How does a small protein grip a helix whose surface is largely greasy but bordered by charges? That is the problem posed by this site on dihydroneopterin aldolase from Methanosarcinales. Bulky hydrophobic side chains stand beside glycines on the helix, and nearby loops offer backbone groups for hydrogen bonds.

Target sequence: MKHRIISSGEQAVFEAGIKLGALYHQFTGAPISPTSVDSMEKAIEESIALQPYVINITVKIDRDIINARLNKFGYCEIEGRMLDITLITRVGCSTATVRLSYDSKLEYPLMKILQIEEN

Starting binder sequence: GKKRTITRKAKNITLTAIYDEDTNELYLQLRWNGSPFVVELELDFDDDIDDDELEEYAEEFFESAKRDQ

Backbone model:
Amino acid sequence: MKHRIISSGEQAVFEAGIKLGALYHQFTGAPISPTSVDSMEKAIEESIALQPYVINITVKIDRDIINARLNKFGYCEIEGRMLDITLITRVGCSTATVRLSYDSKLEYPLMKILQIEEN
Amino acid sequence: GKKRTITRKAKNITLTAIYDEDTNELYLQLRWNGSPFVVELELDFDDDIDDDELEEYAEEFFESAKRDQ
């Protein structure tokens, strides 16, 4: 029986998932405020962009949810529902574009594969 | 049943590989300790795979995930 070769496109998707899962684990629970959110978005983007296979990352943390969840000290904690992240990875000639965003029907942050390109 | 499962654990991550014998689909699920977020990749196969092949796929993806920790 011929052994199935894992495609570079499948590998690119898996690498994107690894980065998104690690990001979720590392940053949820961190304190955030309306005055710090811009800096936090950039810090996450720059940190993830250093990692192997990452071509580009865009991080958006929902300001409306932040403002609605502030405590009396003027901050809240980053939650998965606040995250809207688009990540592009490449393995070999394959590029995957993947998005992590909150699905309100499932009430769950969901990773979706937007595109796999062969170049 | 009709599913075979392999689990690998290290530090803060757990990989669960679930092979469905009825559909010939392999699901690779990656979890971080304390995180509700699950990463899942599905691989389709033409024919059933044996336990050694299943272990090789699980180990390959688990080692990739460990390097990114």
């Amino acid at each position: 029986m011929k052994h199935r070769i894992i495609s570079s496109g499948e590998q690119a998707v898996f690498e994107a998932g690894i980065k998104l899962g690690a990001l979720y684990h590392q940053f949820t629970g961190a304190p955030i405020s309306p005055t710090s959110v811009d800096s936090m978005e950039k810090a996450i983007e720059e940190s993830i962009a250093l990692q192997p296979y990452v071509i580009n990352i865009t991080v958006k943390i929902d300001r409306d949810i932040i403002n609605a969840r502030l405590n009396k000290f003027g901050y809240c904690e980053i939650e998965g529902r606040m995250l809207d992240i688009t990540l592009i990875t490449r393995v070999g000639c394959s590029t995957a574009t993947v998005r992590l965003s909150y699905d309100s029907k499932l009430e769950y942050p969901l990773m979706k594969i937007l595109q796999i390109e062969e170049n | 049943g009709k599913k075979r499962t392999i689990t690998r654990k290290a530090k803060n991550i757990t990989l669960t590989a679930i092979y469905d014998e009825d559909t010939n689909e392999l699901y690779l699920q990656l979890r971080w300790n304390g995180s509700p977020f699950v990463v899942e990749l599905e691989l389709d196969f033409d024919d059933d795979i044996d336990d050694d092949e299943l272990e090789e796929y699980a180990e390959e993806f688990f080692e990739s995930a460990k390097r990114d920790q």

All structures and outcomes here are model predictions, and none comes from an experiment.

At the start, binder residues W32 and F37 cover the target helix around G21, while the binder's L41 and F61 meet target F14. The binder's D44, F45 and Y57 hold the target loop at R4. Each trial edits the baseline, meaning the best binder so far, and is compared with it.

## Trial 1: Fourth strand and helix

What happens with L to I at position 41, F to W at 45, E to V at 60 and A to G at 65?

The design ranks far lower, and the baseline stays. Before the edits, binder residues L41, F45 and A65 rest against target F14, R4 and I18, respectively. The variant cannot be placed reliably, so its contacts are unknown. Glycine may weaken the helix and tryptophan may crowd the target loop, but neither effect is isolated.

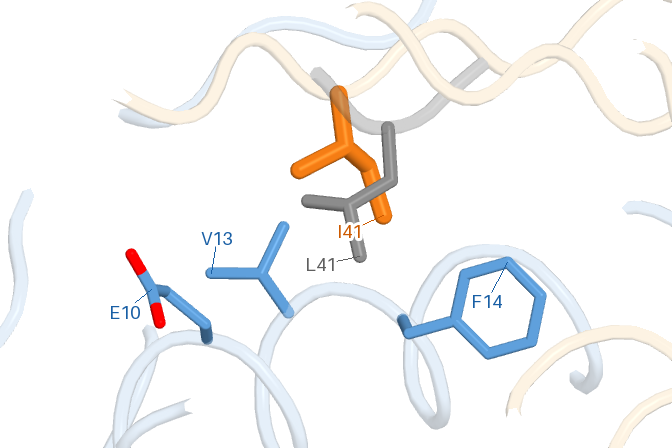
L to I at position 41, with the old side chain gray, the new one orange and target E10, V13 and F14 blue. Here and below, any dashes link polar atoms that lie close in one sampled model; the text goes by what most predictions agree on, which may be fewer bonds.

## Trial 2: Around the binder's loop

How does the binder fare with L to F at position 30, S to A at 35, F to L at 37 and E to N at 56?

Predicted affinity decreases sharply, and the edits are dropped. Binder L30, S35 and E56 only graze the target in the baseline, whereas F37 nestles among target L20, G21, Y24, L100, P109 and M111. Leucine plausibly fills that space less well, though the variant gives no dependable complex in which to check.

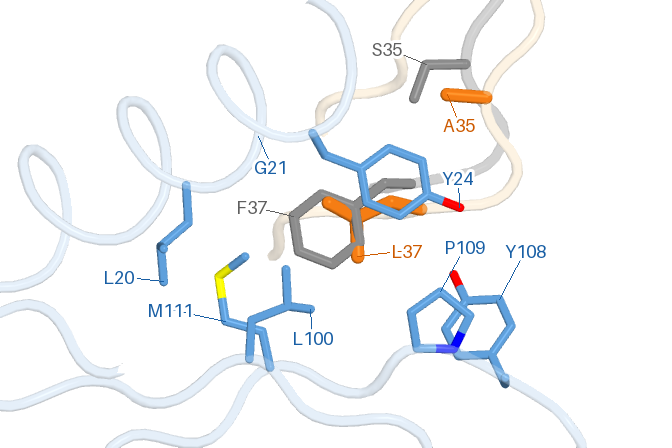
F to L at position 37 and S to A at 35, with target residues including L20, Y24 and P109.

## Trial 3: Second and third strands

What follows from Y to F at position 19 and N to L at 24?

This design ranks higher and becomes the baseline. Neither position keeps steady contact with the target, before or after, although binder L30 now settles against target I18. Both edits reduce polarity and might adjust the binder's own packing, but the contacts do not directly explain the gain.

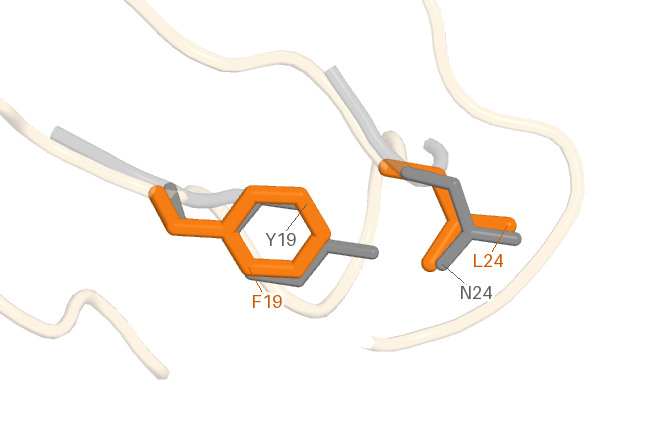
Y to F at position 19 and N to L at 24, with no target residue near enough to draw.

## Trial 4: Two strand leucines

What do L to M at position 28 and L to F at 43 do?

They rank the design far lower and are not kept. In the baseline, binder L28 brushes target F14, and binder L43 lies against target E10. No trustworthy binding arrangement emerges afterward. A rigid ring may fit poorly at 43, or flexible methionine may unsettle the packing at 28.

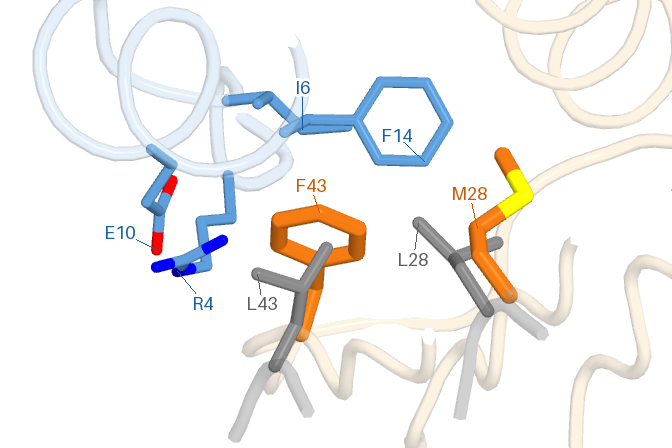
L to F at position 43 and L to M at 28, beside target R4, I6, E10 and F14.

## Trial 5: The helix aromatics

What is the effect of Y to W at position 57 with F to M at 61?

Predicted affinity decreases greatly, so the baseline holds. Binder Y57 hydrogen-bonds to the backbone of target R4 and leans on I6, while binder F61 spans target I6 and F14. The variant's placement is uncertain. Losing the tyrosine hydroxyl, the flat phenyl ring or both could be responsible.

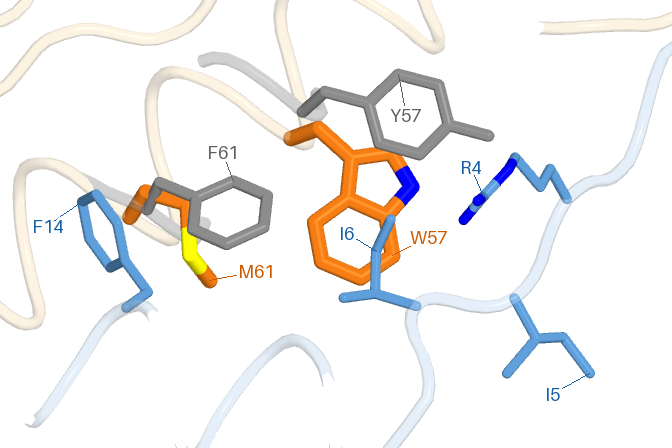
Y to W at position 57 and F to M at 61, overlaid on the earlier design's pose near target R4, I6 and F14.

## Trial 6: Positions 28 and 64

Where do L to I at position 28 and S to A at 64 leave the design?

It ranks higher, and both edits carry forward. The old side chains only skim the target, but I28 and A64 both press against target F14, as binder L30 now does too. Target H25 loses its hydrogen bond with binder N33 and its contact with binder S35. Closer nonpolar packing around F14 seems to outweigh those losses, and alanine may also steady the binder's helix.

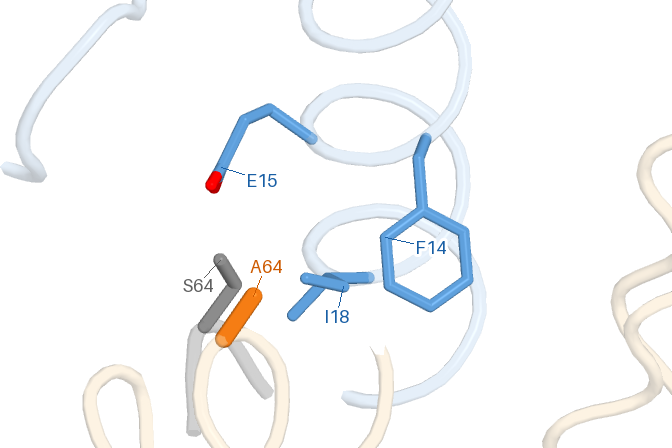
S to A at position 64, with target F14, E15 and I18.

## Trial 7: Two lysines

What comes of N to K at position 12 and Q to K at 29?

The ranking is about the same, and the baseline is retained. Neither the amides nor the lysines engage the target steadily, which probably explains why the added charge matters little.

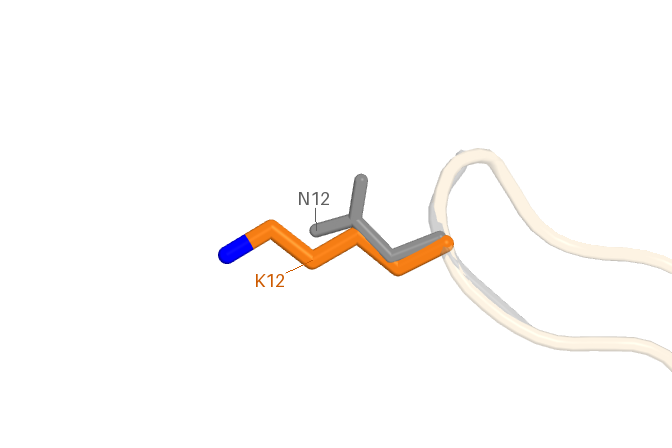
N to K at position 12, with no target residue within drawing range.

## Trial 8: Neighboring helix turns

How does the design respond to E to K at position 60 and A to S at 64?

It ranks far lower, and neither edit is kept. K60 gains contact with target I6, but S64 only grazes target F14, where alanine sat snugly. Binder L30, V39 and L41 lose their respective contacts with target I18, M111 and V13, although binder N33 regains its bond to target H25 and binder L43 reaches target R4. A hydroxyl may suit this greasy patch poorly, but the charge reversal could also contribute.

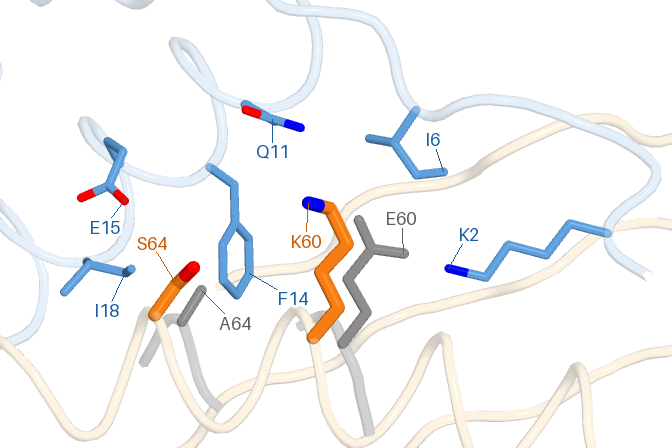
A to S at position 64 and E to K at 60, near target I6, F14, E15 and I18.

## Trial 9: Rings on the strands

What happens with L to Y at position 30 and L to F at 41?

Predicted affinity decreases steeply, so both leucines stay. Y30 keeps leucine's contacts with target F14 and I18, hydrogen-bonds to their backbone and reaches G17. F41 adds target E10 to V13 and F14. Meanwhile, binder I28 loses target F14, and binder F37 trades target L20 for P109. The larger rings may displace well-seated neighbors, so extra contacts need not mean a better fit.

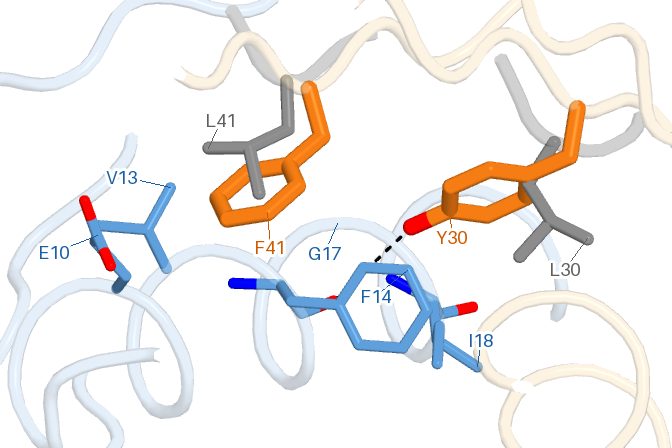
L to Y at position 30 and L to F at 41, against target E10, V13, F14, G17 and I18.

## Trial 10: Loop and fourth strand

What do S to Y at position 35 and L to M at 43 bring?

The variant ranks far below the baseline and is set aside. Binder S35 lightly touches target Y24 and H25, and binder L43 meets target E10, but their replacements cannot be located with confidence. Tyrosine may crowd the loop, or position 43 may need leucine's branched shape, which would also fit trial 4.

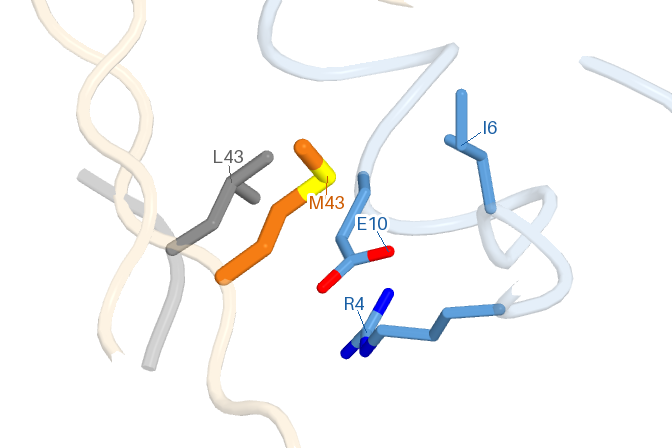
L to M at position 43, with target R4, I6 and E10.

## Trial 11: Facing the target's arginine

How do F to D at position 45 and Y to F at 57 play out?

Predicted affinity decreases by a wide margin, leaving the baseline unchanged. Both original rings lie against target R4, and Y57 also bonds to its backbone. Aspartate could in principle pair with arginine, but no reliable complex is predicted. The loss of a ring at 45 or the hydroxyl at 57 is a likely cost.

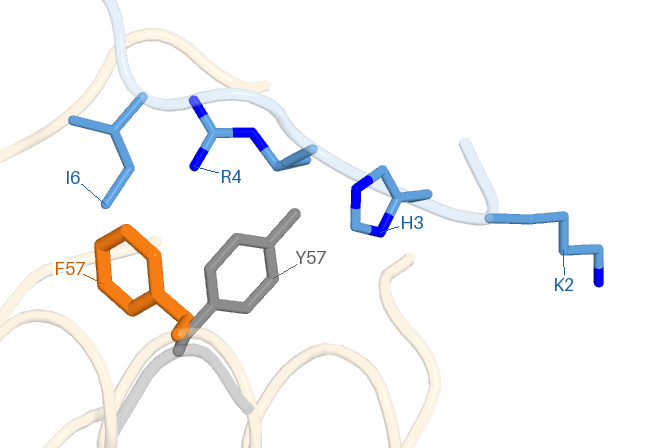
Y to F at position 57, beside target K2, H3, R4 and I6.

## Trial 12: Positions 14 and 65

What results from T to S at position 14 and A to F at 65?

The design ranks much lower and is discarded. Binder position 14 has no steady target contact either way. F65 rests on target I18, which A65 only brushes in the baseline, and binder S35 and F37 gain target H25 and Y108, respectively. However, binder I28 loses target F14 and binder F37 loses target L20, as in trial 9, suggesting that added bulk shifts the interface.

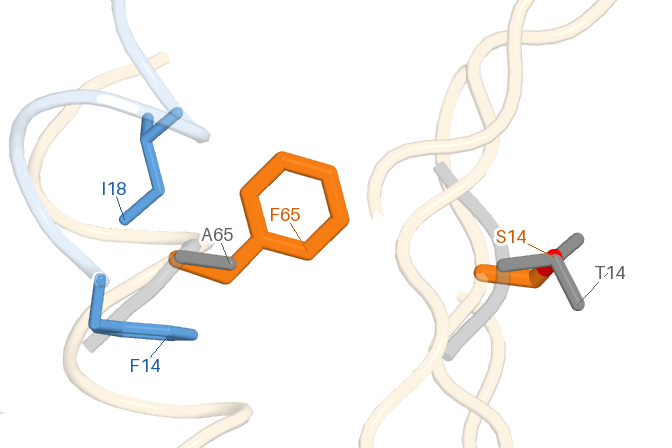
A to F at position 65 and T to S at 14, with target F14 and I18.

## Trial 13: First strand, loop and helix

What about I to V at position 6, N to K at 12, E to Q at 60 and A to M at 64?

Predicted affinity increases, and all four edits enter the baseline. M64 keeps alanine's contact with target F14 and extends to Q11 and E15. Q60 settles onto target I6, which glutamate hardly reached, and binder F37 gains target Y108 and P109. Binder positions 6 and 12 still lack steady contact. Methionine's flexible, nonpolar reach is a plausible benefit, though no edit here is tested alone.

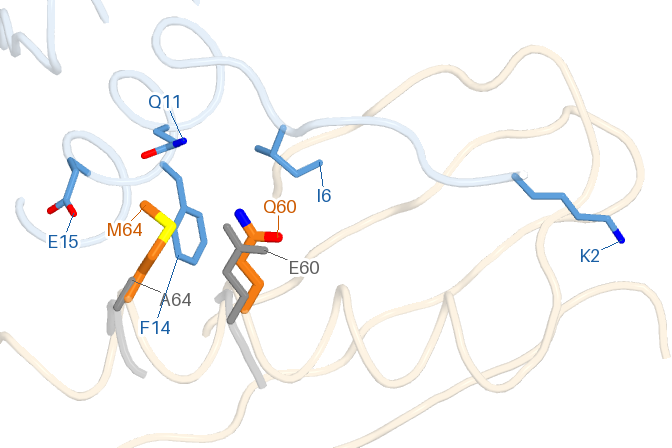
A to M at position 64 and E to Q at 60, near target I6, Q11, F14 and E15.

## Trial 14: Polar side chains

What follows from I to E at position 28, F to Y at 45, Y to H at 57 and F to K at 61?

This variant ranks far lower, and the baseline stands. Binder I28 and F61 cover target F14, while binder F45 and Y57 flank target R4. The edited binder finds no convincing position, perhaps because burying charges against a phenyl ring is costly. Histidine may also be too short to keep tyrosine's hydrogen bond.

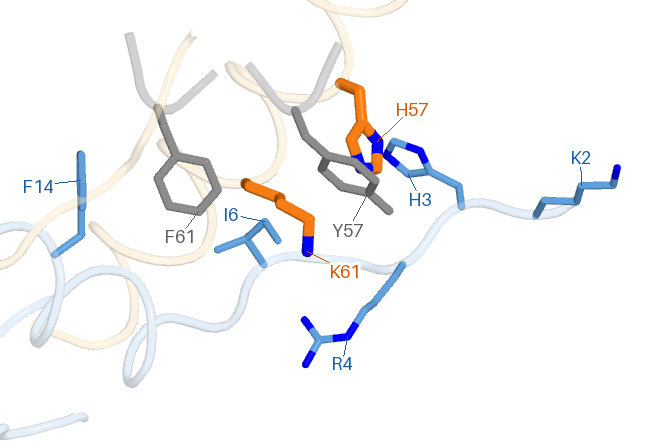
Y to H at position 57 and F to K at 61, superimposed on the earlier design's pose by target R4, I6 and F14.

## Trial 15: Positions 37 and 67

How does the binder do with F to N at position 37 and R to V at 67?

A large decrease in predicted affinity rules the pair out. Binder F37 sits among target L20, G21, Y24, L100, Y108 and P109, whereas binder R67 merely skims target E15 and Y53. The new contacts are unresolved, but small, polar asparagine probably cannot replace the ring, in keeping with trial 2.

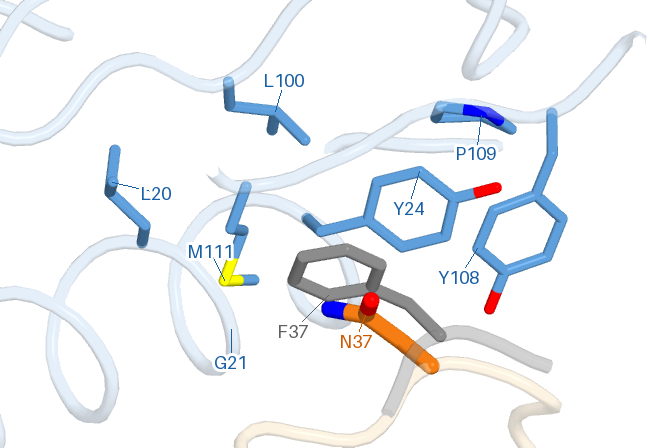
F to N at position 37, among target residues including L20, Y24, L100 and Y108.

## Trial 16: Strand, loop and helix

What is the effect of L to R at position 30, S to A at 35, F to T at 61 and M to A at 64?

The design ranks far lower, so the edits are dropped. Binder L30, F61 and M64 all touch target F14 in the baseline, while binder S35 is peripheral. The variant has no well-defined placement. Since an earlier baseline accommodates A64, the charge at 30 and the missing ring at 61 are likelier causes.

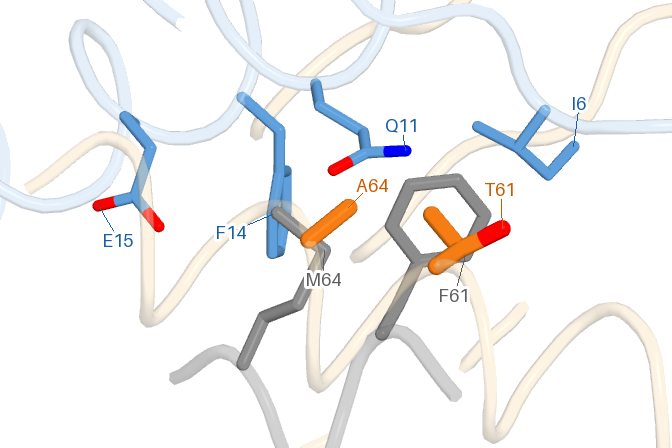
M to A at position 64 and F to T at 61, laid over the earlier design's pose with target I6, Q11, F14 and E15.

## What does this target want from a binder?

The best design comes from trial 13 and also carries the edits of trials 3 and 6, with methionine superseding alanine at 64. It ranks far higher than the start, and its interface is predicted with confidence.

Final binder sequence: GKKRTVTRKAKKITLTAIFDEDTLELYIQLRWNGSPFVVELELDFDDDIDDDELEEYAEQFFEMAKRDQ

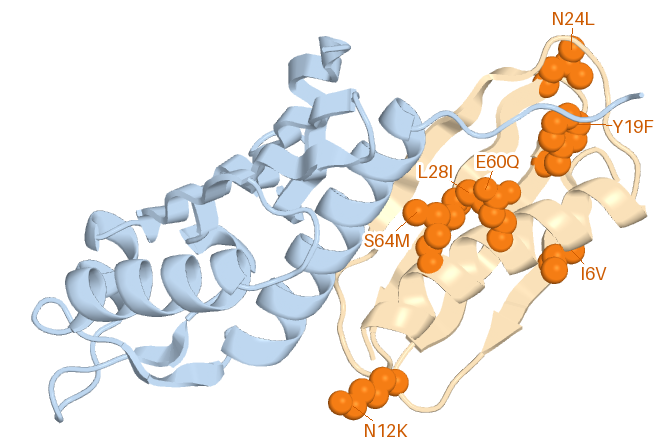
The final complex, with the target pale blue, the binder pale orange and side chains that differ from the start as orange spheres.

The predictions favor a close nonpolar enclosure of target F14, built from binder I28, L30, L41, F61 and M64. Farther along the target helix, they favor binder F37 in the hydrophobic space by target L20 and Y24. Binder W32 covers target I18 through H25, and binder V38 makes a backbone hydrogen bond to target Y108, though neither is varied.

At the target's R4 loop, the preferred binder has a phenyl ring at 45 and a hydrogen-bonding tyrosine at 57, alongside the backbone bond from D44. Nearby, it places leucine at 43 against target E10 and neutral glutamine at 60 against target I6.

The predictions disfavor charged or polar groups against target F14, rings at binder positions 30, 41, 43 and 65, and replacement of the aromatics at 37, 45, 57 and 61. Because the edits come in groups, these preferences are inferences, but together they favor side chains that fit the surface without dislodging their neighbors.